Shaping a minibinder against PurQ

The target was PurQ from Thermus thermophilus, a subunit of the purine biosynthesis enzyme phosphoribosylformylglycinamidine synthase. Its site consisted largely of loops, with adjoining strands and helices, and offered both aromatic and charged side chains.

Target sequence: MRWAIVRFPGANCDEDARFALEKAGIRAEFVWHTERDLRGFDGVFLPGGFSYGDYLRAGALAAKSPVMEAVRRFAEEGRYVVGVCNGFQILTEAGLLPGALLANLNLHFTCKEVGVRVERNDLPFTRLYPRGQVLRLPIAHGEGRYYADPETLARLEGEGLVVFRYAPLKDEADYNPNGSLHDIAGIVSEKGNVLGMMPHPERAVDEVLGNTDGLPFFLGLVKEVAR

Starting minibinder, 67 residues: MSEDAKKMKELIEEAFENMDDISEIYRIVSKEFLKIFLKYDDDREAHDELNELARYFMDLLFKKSNR

The binder's second helix lay along target P9, F50, Y55 and F109, while its third ran from target R7, D14 and W32 to the strands bearing C111 and P138. Each round made substitutions in the incumbent, the best design so far. All structures, and all gains or losses in binding, were computed rather than measured.

The first round made N51→R in the third helix. Per the model, it probably left affinity about the same. The asparagine had hydrogen-bonded to target D14, whereas the arginine formed a salt bridge with target E15 and approached the positive target R7. The new attraction may have been offset by repulsion and the lost bond. The starting design remained the incumbent.

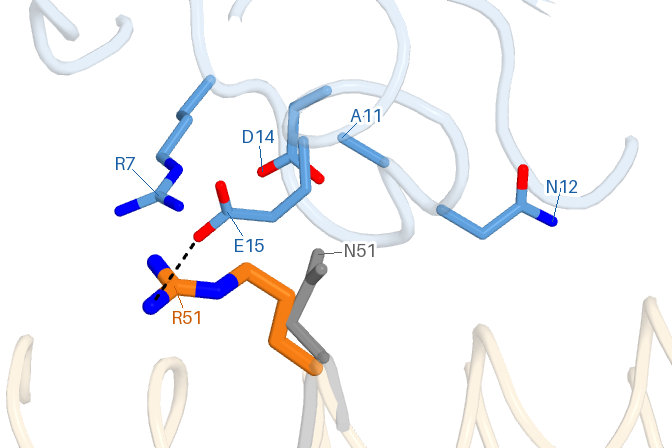
Binder N51→R, with the old side chain in gray, the new in orange, and target residues including R7, D14 and E15 in blue. Only one of the repeated predictions is pictured each time, with dashes for its possible hydrogen bonds; the text goes by what most predictions agree on, which may be fewer bonds.

The second round paired S23→N in the second helix with F62→Y in the third. The binder bearing them was predicted to underperform the incumbent and was dropped. N23 kept the serine's hydrogen bond to the backbone of target F109. Y62 left target K112, met R203 and bonded to the backbone of I139. The added hydrogen bonding brought no net benefit, and the contacts did not explain the decline.

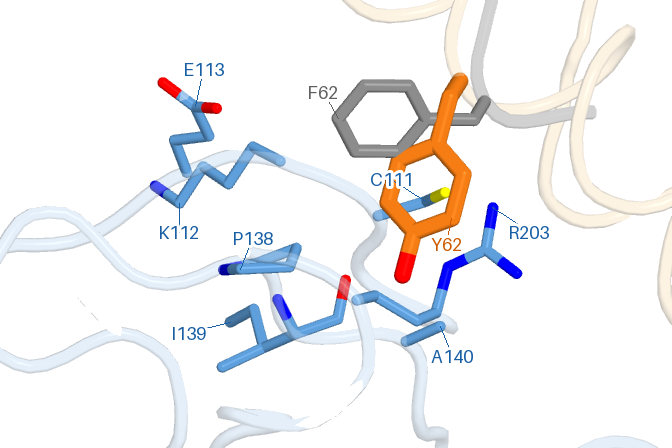
Binder F62→Y beside target C111, P138, I139 and R203.

Next came S30→T in the second helix and D41→M in the following loop. All told, this variant was expected to bind much like the incumbent, and it was not kept. Threonine rested against target F50 as serine had, and methionine, like aspartate, only grazed the target near P9 and W32. Neither side chain appeared to take on a new role.

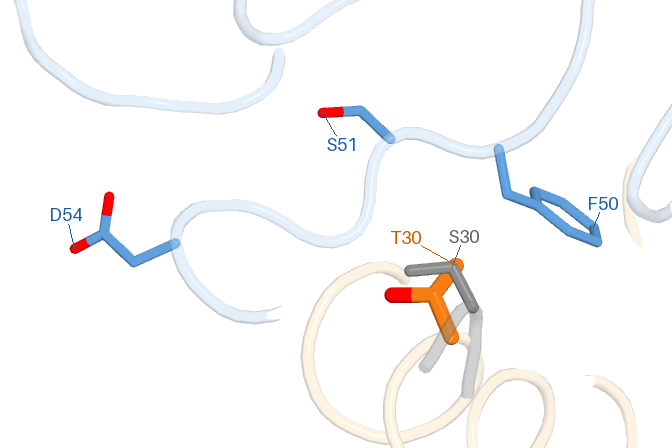
Binder S30→T near target F50, S51 and D54.

The fourth round combined R27→W in the second helix with N51→Q and F62→M. According to the model, they probably lowered affinity, and none was retained. W27 exchanged target D54 for S51 and G142, while Q51 bonded to the backbone of target A11 instead of to D14. M62 kept target C111 but lost K112 and P138. Removing the ring from those strands may have been costly, although the round could not isolate that effect.

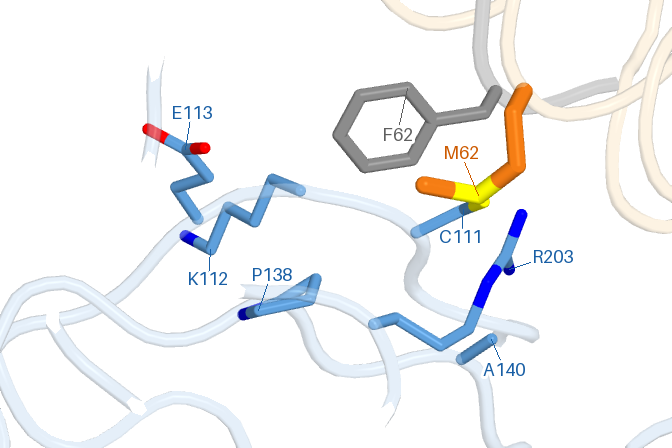
Binder F62→M facing target C111, K112 and P138.

The fifth round placed H47→W and N51→W on successive turns of the third helix. In the prediction, this binder performed like the incumbent, which stayed. Both original residues had hydrogen-bonded to target D14, and neither tryptophan did. Instead, W47 spread across target F8, P9, W32 and H33, while W51 lay against target R7 and D14 and bonded to the A11 backbone. Broader packing plausibly compensated for the lost polar contacts.

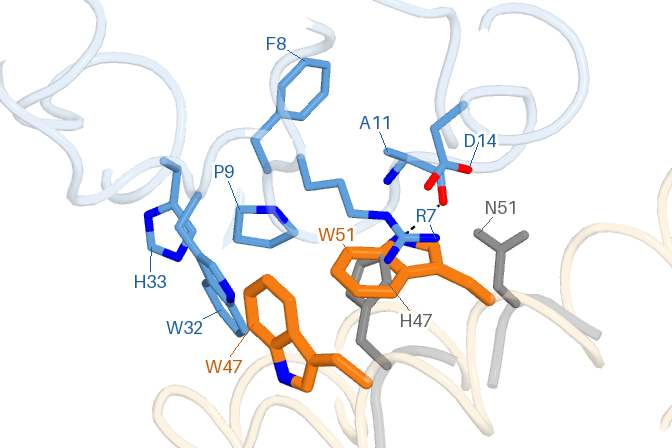
Binder H47→W and N51→W among target R7, P9, A11, D14 and W32.

The sixth round introduced L38→Y in the second helix along with H47→Y. Overall, the variant was predicted to bind more strongly, and it became the incumbent. Leucine had touched target P9, but the longer Y38 also reached target L56 and L61. Y47 preserved the histidine's contacts with target R7 and W32 and its hydrogen bond to D14, as a ring bearing a hydroxyl can. The pair seemed to extend hydrophobic coverage without giving up polar bonding.

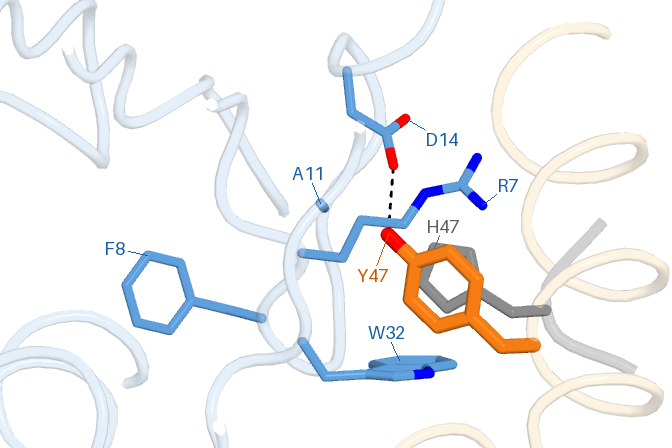
Binder H47→Y beside target R7, D14 and W32.

The seventh round made S30→A alone. Per the model, it probably boosted affinity, and it was carried forward. Both side chains sat against target F50, so no new partner accounted for the gain. Alanine favors helices and has no hydroxyl to strip of water beside a phenyl ring, and either property may have helped.

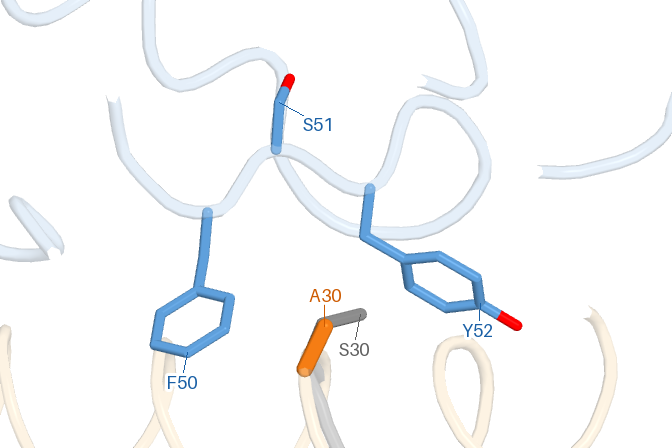
Binder S30→A next to target F50, S51 and Y52.

The eighth round joined R27→K to A54→G in the third helix. The resulting binder fell below the incumbent in predicted binding and was set aside. In the incumbent, R27 had leaned on target Y52, whereas lysine merely skimmed target D54. Glycine lacked the methyl group that had met target N12 and F50. Packing thinned at both positions, but the cost could not be assigned to either.

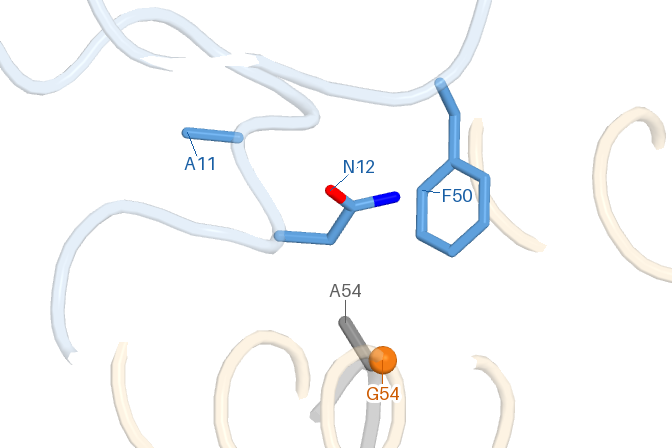
Binder A54→G near target A11, N12 and F50.

The ninth round made Y26→V and F37→W, both in the second helix. All told, the variant was expected to bind far more weakly and was discarded. Y26 had bridged target F50 and F109 and hydrogen-bonded to the S51 backbone. Valine retained target F109 and met Y52, but lost F50 and the bond. W37 stayed on target P9 and G10 while trading F50 for A11. Withdrawing both rings from target F50 was a likely cause.

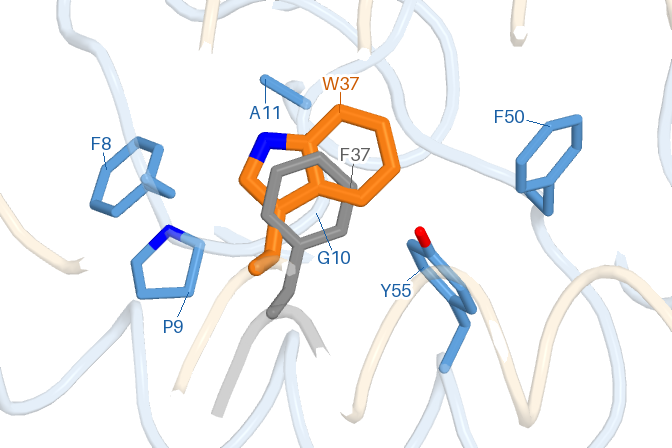
Binder F37→W among target P9, G10, A11 and F50.

The tenth round brought S23→T, R27→K and D41→K. By the model's estimate, they probably raised affinity, and all three entered the incumbent. T23 maintained the contacts with target H108 and F109, and K27 this time lay on target Y52 as arginine had. K41 kept the backbone hydrogen bond to target H33 and added contact with P9. These modest changes did not clearly explain the gain, especially as binder D59 lost its salt bridge to target R203.

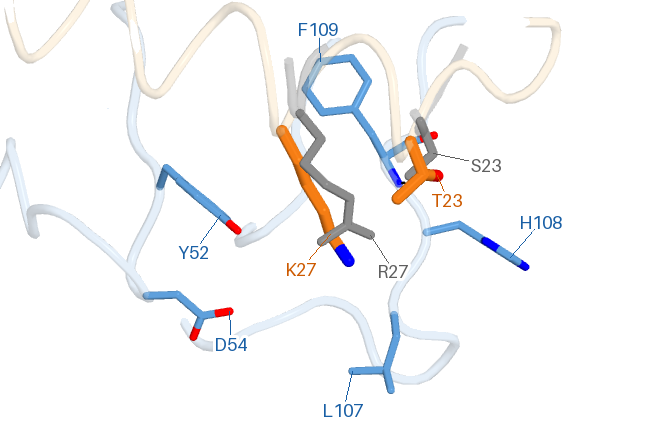
Binder S23→T and R27→K near target Y52, H108 and F109.

The eleventh round tried N51→S with F62→W. The binder bearing them roughly matched the incumbent in the calculation and did not replace it. The shorter serine lost the asparagine's hydrogen bonds to target D14 and the A11 backbone. W62 stayed on target C111 but exchanged A140 and R203 for K112 and P138. A loss and a gain may have cancelled, or both effects may have been small.

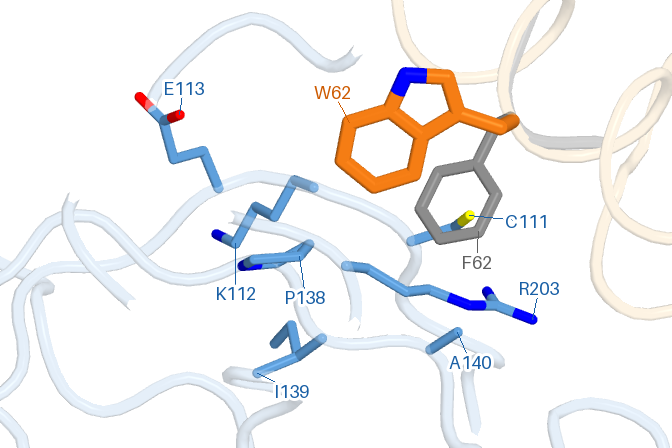
Binder F62→W beside target C111, K112, P138 and A140.

The twelfth round combined Y47→M with N51→R. Taken together, they gave far weaker predicted binding and were rejected. Methionine still touched target R7 and W32, but neither new residue bonded to D14. R51 paired with target E15 while approaching the like charges of target R7 and R18. Arginine alone had been tolerated in the starting design, as had the tryptophans that gave up bonding to D14. Losing the ring and the bonds while adding repulsion may therefore have been too much at once.

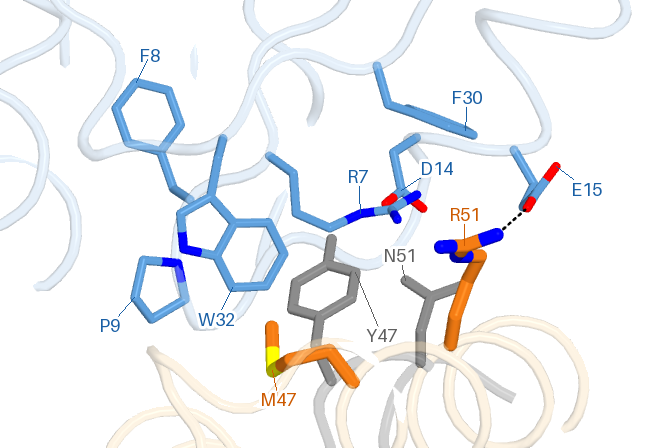
Binder Y47→M and N51→R among target R7, D14, E15 and W32.

The thirteenth round made A30→V, F33→W and L34→M in the second helix. Per the model, they probably reduced affinity sharply, so the incumbent stood. V30 and W33 still met target F50, and V30 also reached target Y55. M34 kept target Y55 but left F50, S51 and L56 for P9 and G10, while binder F37 lost its contact with G10. Extra bulk may have disturbed a closely fitted surface, though no single substitution could be blamed.

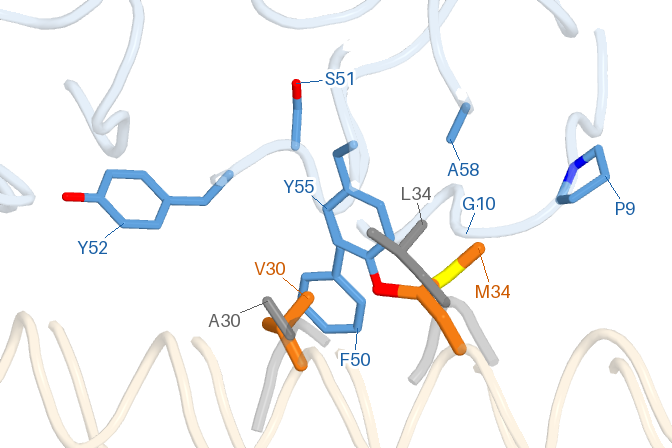
Binder A30→V and L34→M near target P9, G10, F50 and Y55.

The fourteenth round paired A54→G with F62→W. This binder was predicted to outperform the incumbent slightly, and both substitutions were kept. Glycine gave up target N12 and scarcely reached F50. Tryptophan left target A140 and R203 to lie across C111, K112, E113 and P138, and binder S65 and N66 gained hydrogen bonds to the C111 backbone. A better fit along these strands may have outweighed the lost methyl group, but neither substitution was tested alone.

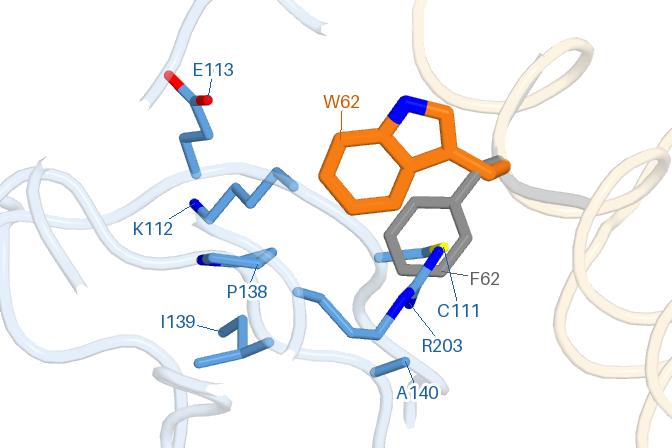
Binder F62→W against target C111, K112, E113 and P138.

This incumbent was the best design overall, with a confidently modelled interface and far better predicted binding than the start. It carried S23→T, R27→K, S30→A, L38→Y, D41→K, H47→Y, A54→G and F62→W.

Final sequence: MSEDAKKMKELIEEAFENMDDITEIYKIVAKEFLKIFYKYKDDREAYDELNELGRYFMDLLWKKSNR

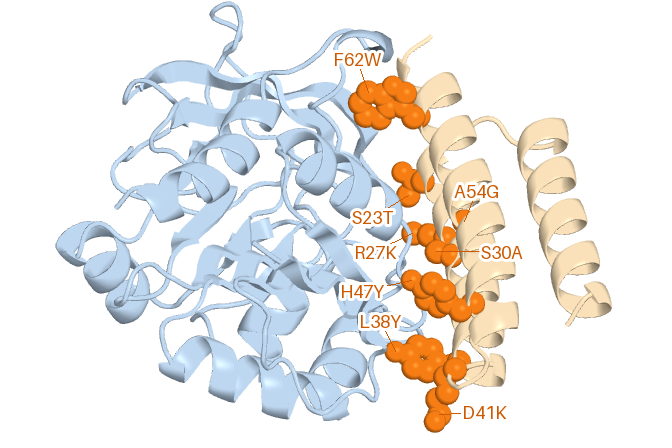
The final complex, with the target in pale blue, the binder in pale orange and side chains that differ from the start as orange spheres.

The predictions favored a binder that surrounded target F50 with aromatic rings at positions 26, 33 and 37, leucine at 34 and a small, nonpolar alanine at 30. Nearby, they favored tyrosine at 38, reaching target P9, L56 and L61, together with a hydrogen-bonding ring at 47 beside target R7, D14 and W32. No variant replacing binder N51 improved on its incumbent. Toward the other end, the preferred designs had a small hydroxyl-bearing residue at 23 for the backbone of target F109, and phenylalanine or tryptophan at 62 against target C111.

The combinations to avoid, by these predictions, pulled rings away from target F50, crowded it with larger side chains, or removed the ring at binder position 47 while placing arginine at 51. Binder K27 and G54 each appeared in both improved and weakened designs, so their modelled value had to be judged with the substitutions that accompanied them.